# An antibody Fv against the sheet face of an ACT domain-containing protein

The surface this binder covers is a stretch of β-strands and adjoining loops on an ACT domain-containing protein, where aromatic and aliphatic side chains lie beside charged ones. The binder is an antibody Fv.

Target sequence: MTVQQLSVFIENKAGTLLKVLELLKEAKIQLIASTIADTVEYGIYRIICSEPMRAYNTLKEANISVALSDVFALTLDNQVGRAADAIKIFSDAKIGITYMYSFLLGDKGILIFRTDNPDRAREVIILNNLSFVADKDLSSLI

Starting design: VH: QITLKESGPTLVKPTQTLTLTCTFSGFSVDDVEIGASWIRQPPGKALEWLALIFWVDKTYNNPSLKSRLTVTKDTSKNQVVLTMTNMDPVDTATYYCARSDIIHGFDYWGQGTLVTVSS VL: DIQMTQSPSSLSTSVGDRVTITCRASQGVSYKLAWYQQKPGKAPKLLIYEATSLQSGVASRFSGSGSGTDFTFTISSLQPEDVATYFCQQYYYTPYTFGQGTKLEIK

In silico complex, binder last:
Amino acid sequence: MTVQQLSVFIENKAGTLLKVLELLKEAKIQLIASTIADTVEYGIYRIICSEPMRAYNTLKEANISVALSDVFALTLDNQVGRAADAIKIFSDAKIGITYMYSFLLGDKGILIFRTDNPDRAREVIILNNLSFVADKDLSSLI
Amino acid sequence: QITLKESGPTLVKPTQTLTLTCTFSGFSVDDVEIGASWIRQPPGKALEWLALIFWVDKTYNNPSLKSRLTVTKDTSKNQVVLTMTNMDPVDTATYYCARSDIIHGFDYWGQGTLVTVSS
Amino acid sequence: DIQMTQSPSSLSTSVGDRVTITCRASQGVSYKLAWYQQKPGKAPKLLIYEATSLQSGVASRFSGSGSGTDFTFTISSLQPEDVATYFCQQYYYTPYTFGQGTKLEIK
């Protein structure tokens, strides 16, 4: 029920983000979604891509500070309020969501999130029959 | 069940080097997007941030203490180590380690350890 | 360095009263502001992060507001267990800096 996310440490200098994007472009790795969280000195650029392990190795070989981690991925139909419904389920179970972001992949909404209690989150997903995806499923959707 | 615990000497003489260790339980020092900070509090005074180390081994030190501070990480022991050179009586404080991330600031703190610097 | 100035430095009020503490940053810190509670002999406890978000396990009577340079911390109805010193802290720019604290007492 998880997908692999790249978490790239980006110092807030001119060209640092562009270098990461150019490396992935040269390696022909498709970006599916990304988001950034930043402060003045640095940011964390989070990437969902077509080939996470190859992206990780490409960036590591270029001395880019990067890690892979698993994040939860829910499939939502494209109806109003579906993200709020999913978030309410976790809130009612007293599970904190550290961050989230979403994107469309084909005709499906994908909600990516990280949580403070991953074991409990897995239980809640199962108990509430929430639809989820894994890395293999992302590749098959495009 | 997330805990942090500081350990090291409680009494240090002026000019000596202080080494403090923070041991983590319930999470790993290498958890993605997580960092660890050292913070101190002199008796009856405000908190002072000392240093931060990220999961990718990037570090940031307080510029007022920059040449005196080294922060390192030992993944095999699940520990972060602060080294502070040339201790002075004004450095007498309770030293805390804390977990940090870009969202929450310092969400979990150790109990703290009082370090007294005197002859 | 970003200076964090709290007001008031101390406050004495009654159980059930609304408590308001302000924090001003010397320059903009966006939303990267936290509020901590510290009881004597104890480590700080995170109450509010990103100016307005309540930490997990923290009572709903605690709240925060503001952005940029001006921030407010509120206890909607003071309880006896809320006697402590409260600190604001910015984590937008290193060195991360703390306010001097507000000591809260019950009359």

Heavy-chain residues carry the prefix H:, light-chain residues carry L:, and target residues have no prefix. Numbering runs sequentially along each chain and follows no antibody scheme.

In the starting model, CDR-H2 surrounds F9, while H:I102 of CDR-H3 lies among A37, D38, T39, Y42 and I44. H:E33 of CDR-H1 meets the polar group of Q5, S7 and R46, and CDR-L3 follows the loop from T39 to E41.

Every structure and outcome here comes from prediction, and none from measurement. Each round mutates the incumbent, the best design so far, and is judged against it.

## CDR-H1 and the aromatic patch

Round 1 introduces H:V32L, and predicted affinity is compromised. The CDR-H1 valine rests against the strand residues A67 and S69. Leucine keeps these partners, reaches S7 and R114, and hydrogen-bonds to R114 through its backbone. The added contacts do not explain the loss, though the longer side chain may fit less comfortably. Valine stays.

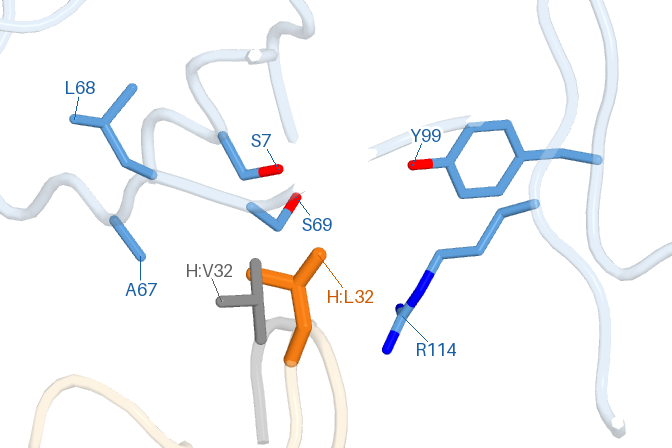
H:V32L near S7, A67, S69 and R114, with the old side chain gray, the new one orange and target residues blue. Throughout, dashed lines are the polar contacts of just the one model drawn; some don't hold up in repeat predictions, and the text doesn't count them.

Round 2 pairs H:F54W with H:I103L: predicted binding improves over the incumbent. In CDR-H2, tryptophan lies against F9 and Y42 as phenylalanine does, and adds a hydrogen bond to Y42. Position H:103 in CDR-H3 only grazes T98 with either side chain. The indole, with its broader ring and NH donor, is a plausible source of the gain, but neither mutation is tested alone. Both carry forward.

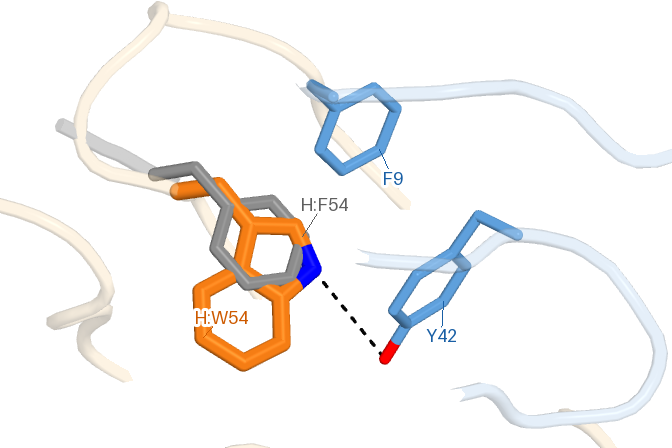
H:F54W beside F9 and Y42.

## The rim around T98 and D116

In round 3, the computed binding call for L:S56G is no appreciable change. The CDR-L2 serine hydrogen-bonds to D116, whereas glycine makes no lasting contact. A bond at the rim may be worth little because water can satisfy the same groups. The incumbent keeps its serine.

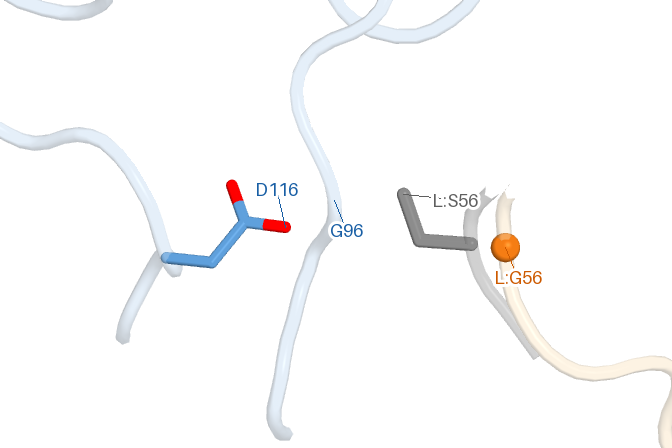
L:S56G near G96 and D116.

The verdict on H:H104R in round 4 is improved predicted binding. This CDR-H3 histidine simply leans on T98. Arginine keeps that contact and hydrogen-bonds to the backbone of I97 and T98, probably because its length and guanidinium donors suit exposed carbonyls. Elsewhere, H:E33 settles against R46 and L:Y92 leaves T39. Arginine joins the incumbent.

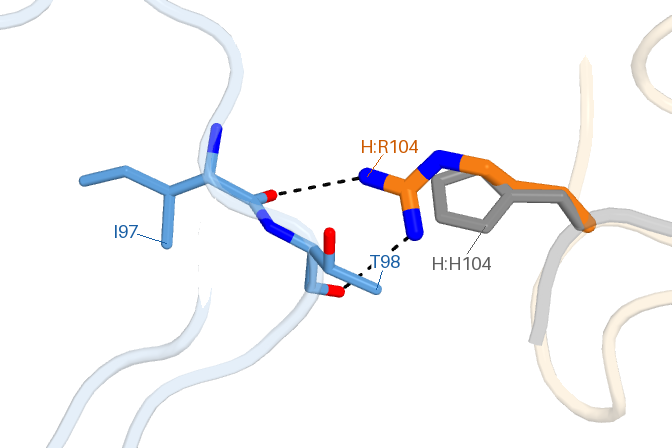
H:H104R beside I97 and T98.

## Polar contacts at R46 and Y42

Round 5 combines H:E33D with L:S56G and leaves the modelled hold on the target looser. Glutamate forms a salt bridge with R46 and hydrogen bonds with Q5, S7 and Y99. Aspartate, a methylene shorter, pairs with R46 and R114 but loses those hydrogen bonds. L:S56 has no stable contact in this incumbent, and its mutation is neutral in round 3, so the shortened acid is the likely cause. Neither mutation is kept.

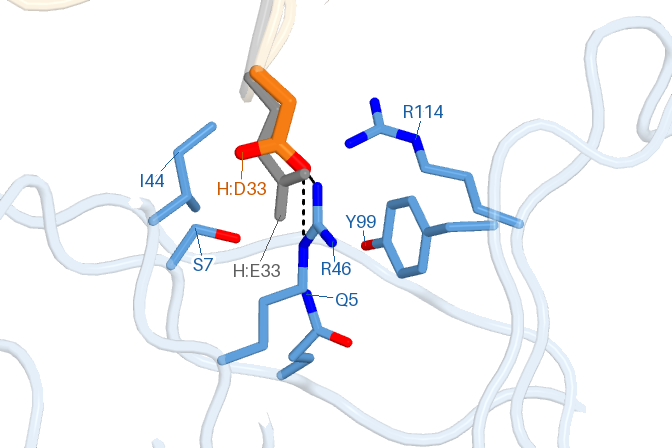
H:E33D among Q5, S7, I44, R46, Y99 and R114.

Introduced together in round 6, H:G35A and L:Y96P give a predicted affinity that is roughly conserved. Position H:35 in CDR-H1 stays clear of the target either way. Proline in CDR-L3 removes the tyrosine's hydrogen bond to Y42, while L:Y92 regains T39 and L:Y93 loses E41. That bond may be dispensable, or the other changes may offset its loss. The incumbent stands.

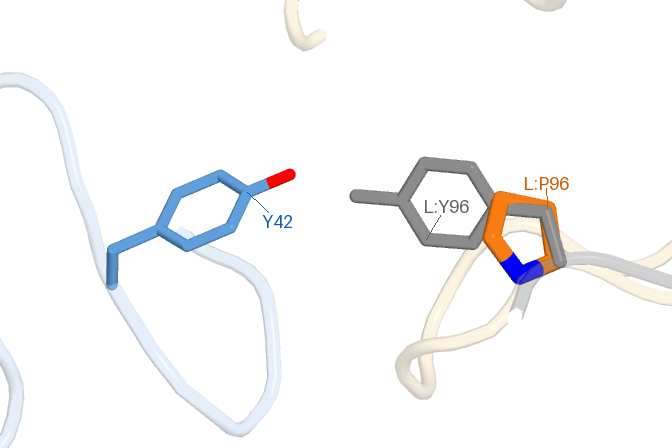
L:Y96P beside Y42.

## CDR-H2 around F9

For H:W54L with H:V56A in round 7, the computed binding call is a loss. Leucine still touches F9 and Y42, while alanine keeps F9 but falls short of S65. Nearby, H:Y60 shifts from F9 to E41. Both side chains shrink, which probably thins the hydrophobic cover over F9, although their shares cannot be separated. Both mutations are dropped.

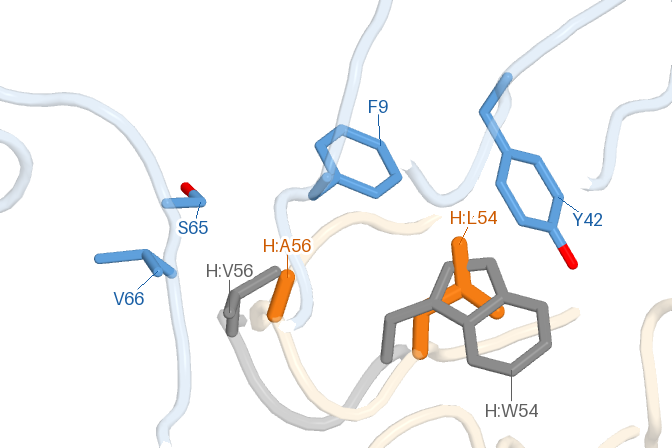
H:W54L and H:V56A with F9, Y42 and S65.

Round 8 applies H:W54F and H:L103I, and the verdict is greatly reduced predicted binding. Phenylalanine retains F9 and Y42, and isoleucine only brushes R46 and T98. Their neighbours lose more: H:W55 leaves S7, H:Y60 leaves F9, and H:R104 loses its bond to the T98 backbone.

This reversal of round 2 again supports the pair without separating its members. The tryptophan's hydrogen bond to Y42 is already absent in this incumbent, so it cannot readily explain the drop. H:W54 and H:L103 stay.

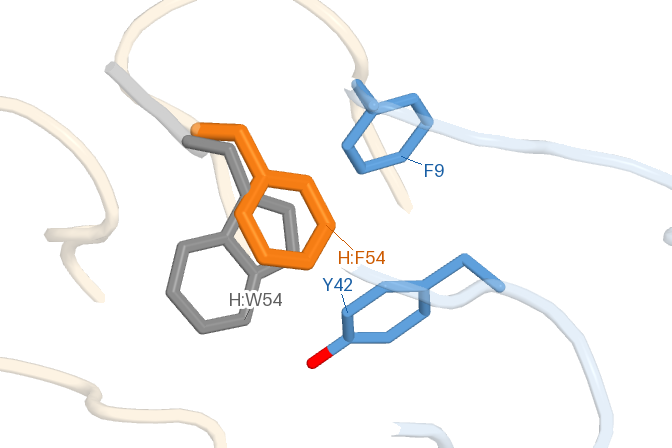
H:W54F beside F9 and Y42.

## CDR-H3 and CDR-L3 at the flanks

In round 9, H:R104N with H:Y108R leaves the predicted grip looser than the incumbent's. Asparagine gives up arginine's contact with T98 and its bonds to the I97 and T98 backbone. Position H:108, also in CDR-H3, engages the target with neither residue. Read alongside round 4, this suggests that a donor at H:104 needs reach. The pair is discarded.

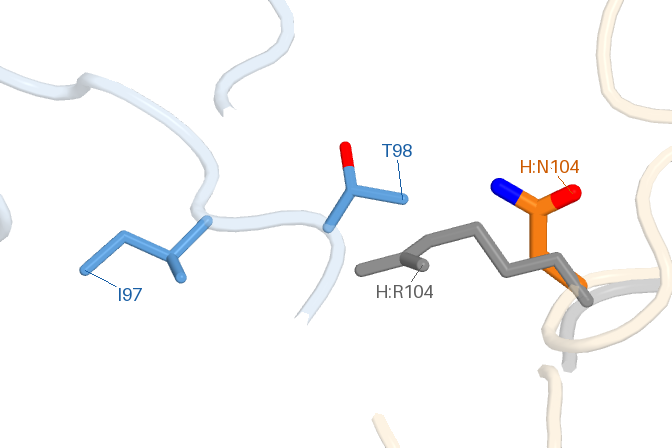
H:R104N near I97 and T98.

Introduced in round 10, L:T94Y compromises predicted affinity. The CDR-L3 threonine hydrogen-bonds to E41 through both backbone and side chain. Tyrosine keeps the backbone bond and gains contact with Y42, but the side-chain bond disappears, H:Y60 leaves Y42 and L:Y93 leaves E41. A hydroxyl close to the backbone seems better placed for this carboxylate, and threonine remains.

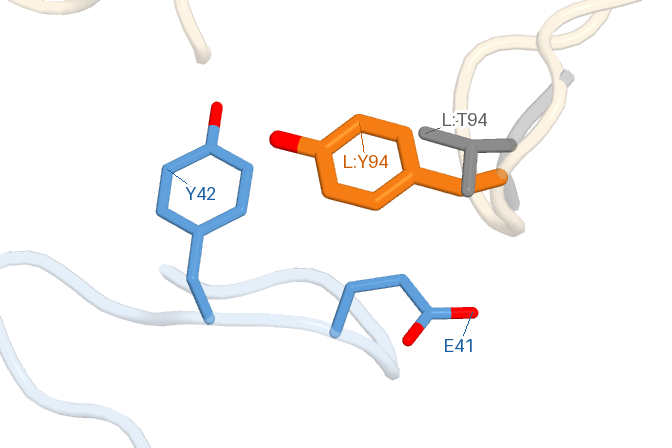
L:T94Y beside E41 and Y42.

## Heavy-chain packing across the sheet

Round 11 tries H:V56Y: predicted binding deteriorates sharply versus the incumbent. Tyrosine touches F9 and S65 just as valine does, yet H:Y60 loses F9, H:W55 loses S7, and H:E33 loses its bond to Y99. The large ring probably crowds the CDR-H2 cluster and displaces its neighbours. Valine is retained.

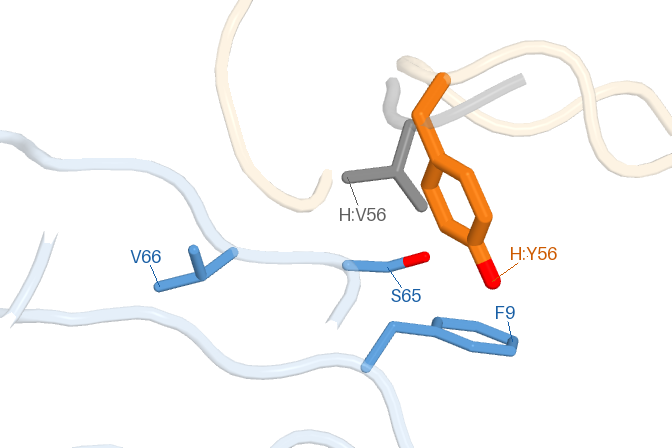
H:V56Y with F9, S65 and V66.

The computed call for round 12, H:D101L with H:I102E, is a loss of binding. Leucine makes fuller contact with T98 than aspartate does. Glutamate keeps most of isoleucine's partners but loses D38, and H:R104 loses its bond to the T98 backbone. Placing a charge against nonpolar A37 and I44 is a likely cost, though the pairing leaves that unproven. Neither CDR-H3 mutation is kept.

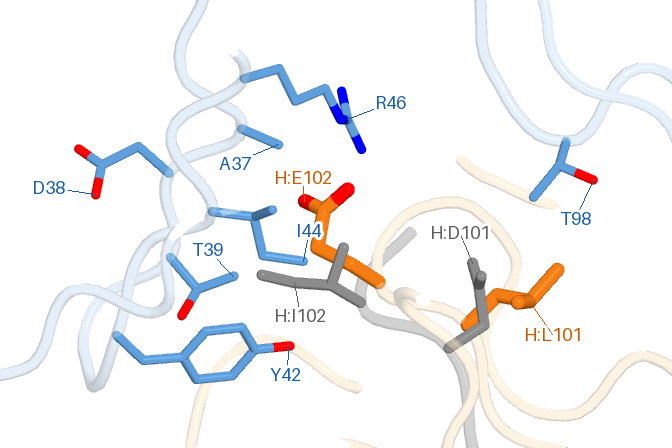
H:I102E and H:D101L among A37, D38, T39, Y42, I44 and T98.

In round 13, H:V32Y leaves the modelled hold looser. Tyrosine keeps S69, trades A67 for V71 and R114, and hydrogen-bonds to the D70 backbone. Its own backbone bonds to R114, as leucine's does in round 1. Both larger residues find new partners and still fare worse, which suggests that compact valine seats CDR-H1 better. The incumbent is unchanged.

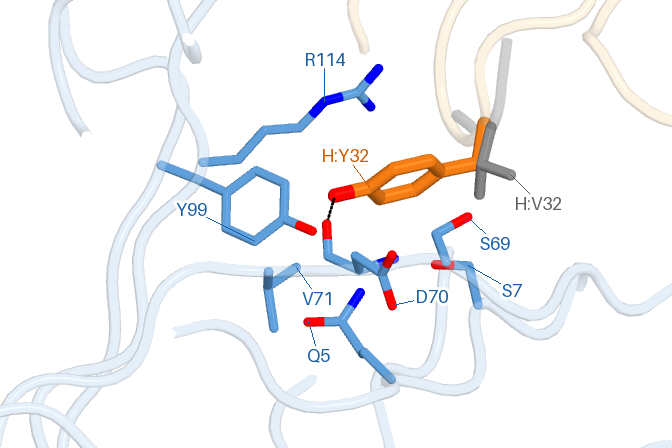
H:V32Y near S69, D70, V71 and R114.

## The tip of CDR-H3

Introduced in round 14, H:L103N and L:Y31N give a predicted affinity that is improved. Where leucine only skims T98, asparagine sits against it and hydrogen-bonds to R46. Position L:31 in CDR-L1 has no persistent contact before or after.

Elsewhere, H:R104 gains a hydrogen bond to T98, and L:Y49 and L:S56 bond to the backbone of I97 and K94, respectively. H:E33 loses its bond to Y99, and H:W55 leaves S7. A small amide plausibly suits the polar spot beside R46, but a contribution from L:Y31N cannot be excluded. Both carry forward.

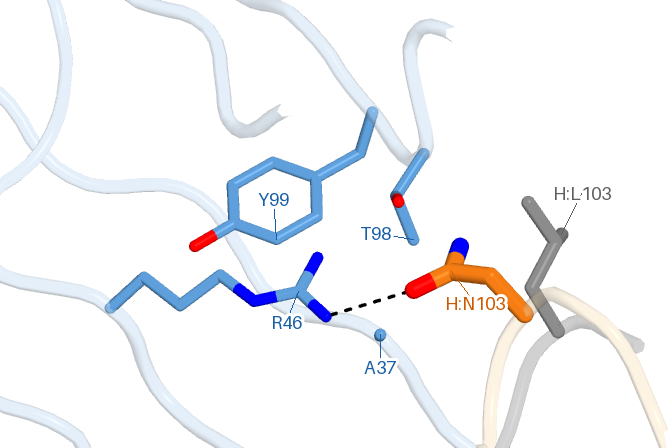
H:L103N among A37, R46, T98 and Y99.

Round 15 makes H:I102V: predicted binding deteriorates versus the incumbent. Valine retains A37 and I44 but no longer reaches D38, T39 or Y42. Isoleucine's extra carbon appears to fill the space between the strands and the adjoining loop, so even this conservative mutation has a cost. Isoleucine stays.

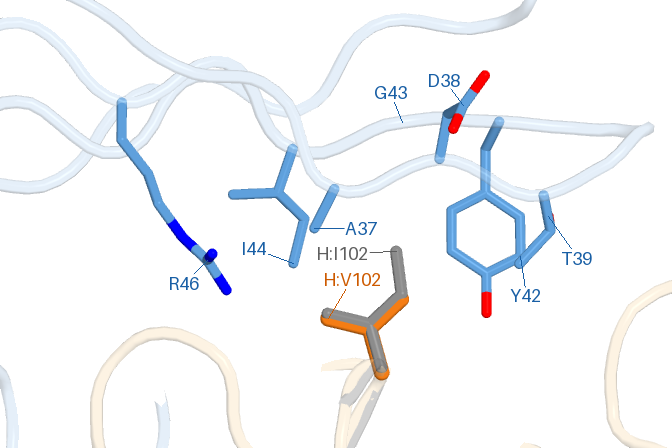
H:I102V among A37, D38, T39, Y42 and I44.

## The whole interface

The best design is the incumbent from round 14, which differs from the start by H:F54W, H:I103N, H:H104R and L:Y31N. It is predicted to bind far better than the starting design, and its interface is modelled with confidence. In that model, H:W54 again hydrogen-bonds to Y42, and salt bridges join H:R104 to D116 and H:K58 to E11.

Final design: VH: QITLKESGPTLVKPTQTLTLTCTFSGFSVDDVEIGASWIRQPPGKALEWLALIWWVDKTYNNPSLKSRLTVTKDTSKNQVVLTMTNMDPVDTATYYCARSDINRGFDYWGQGTLVTVSS VL: DIQMTQSPSSLSTSVGDRVTITCRASQGVSNKLAWYQQKPGKAPKLLIYEATSLQSGVASRFSGSGSGTDFTFTISSLQPEDVATYFCQQYYYTPYTFGQGTKLEIK

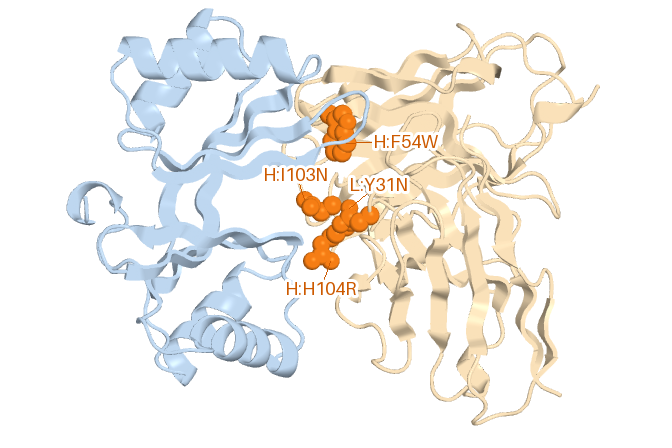
The final complex, with the target pale blue, the binder pale orange and side chains that differ from the start as orange spheres.

Over F9, Y42 and I44, the predictions favor closely fitted hydrophobic side chains: isoleucine at H:102, valine at H:56, and an aromatic cluster of H:W54, H:W55 and H:Y60. Beside A67 and S69, they favor a compact valine at H:32.

At the polar sites, they favor a long acid at H:33 facing R46, arginine at H:104 facing T98 and D116, a small amide at H:103, and threonine at L:94 facing E41. The preferences at H:33, H:54 and H:103 rest on paired mutations and are less certain.

The models argue against adding bulk at H:32, H:56 or L:94, shortening the side chains at H:33 or H:104, and trimming or charging H:102. On this surface, they favor a side chain that fills its place without displacing its neighbours over one that merely touches more of the target.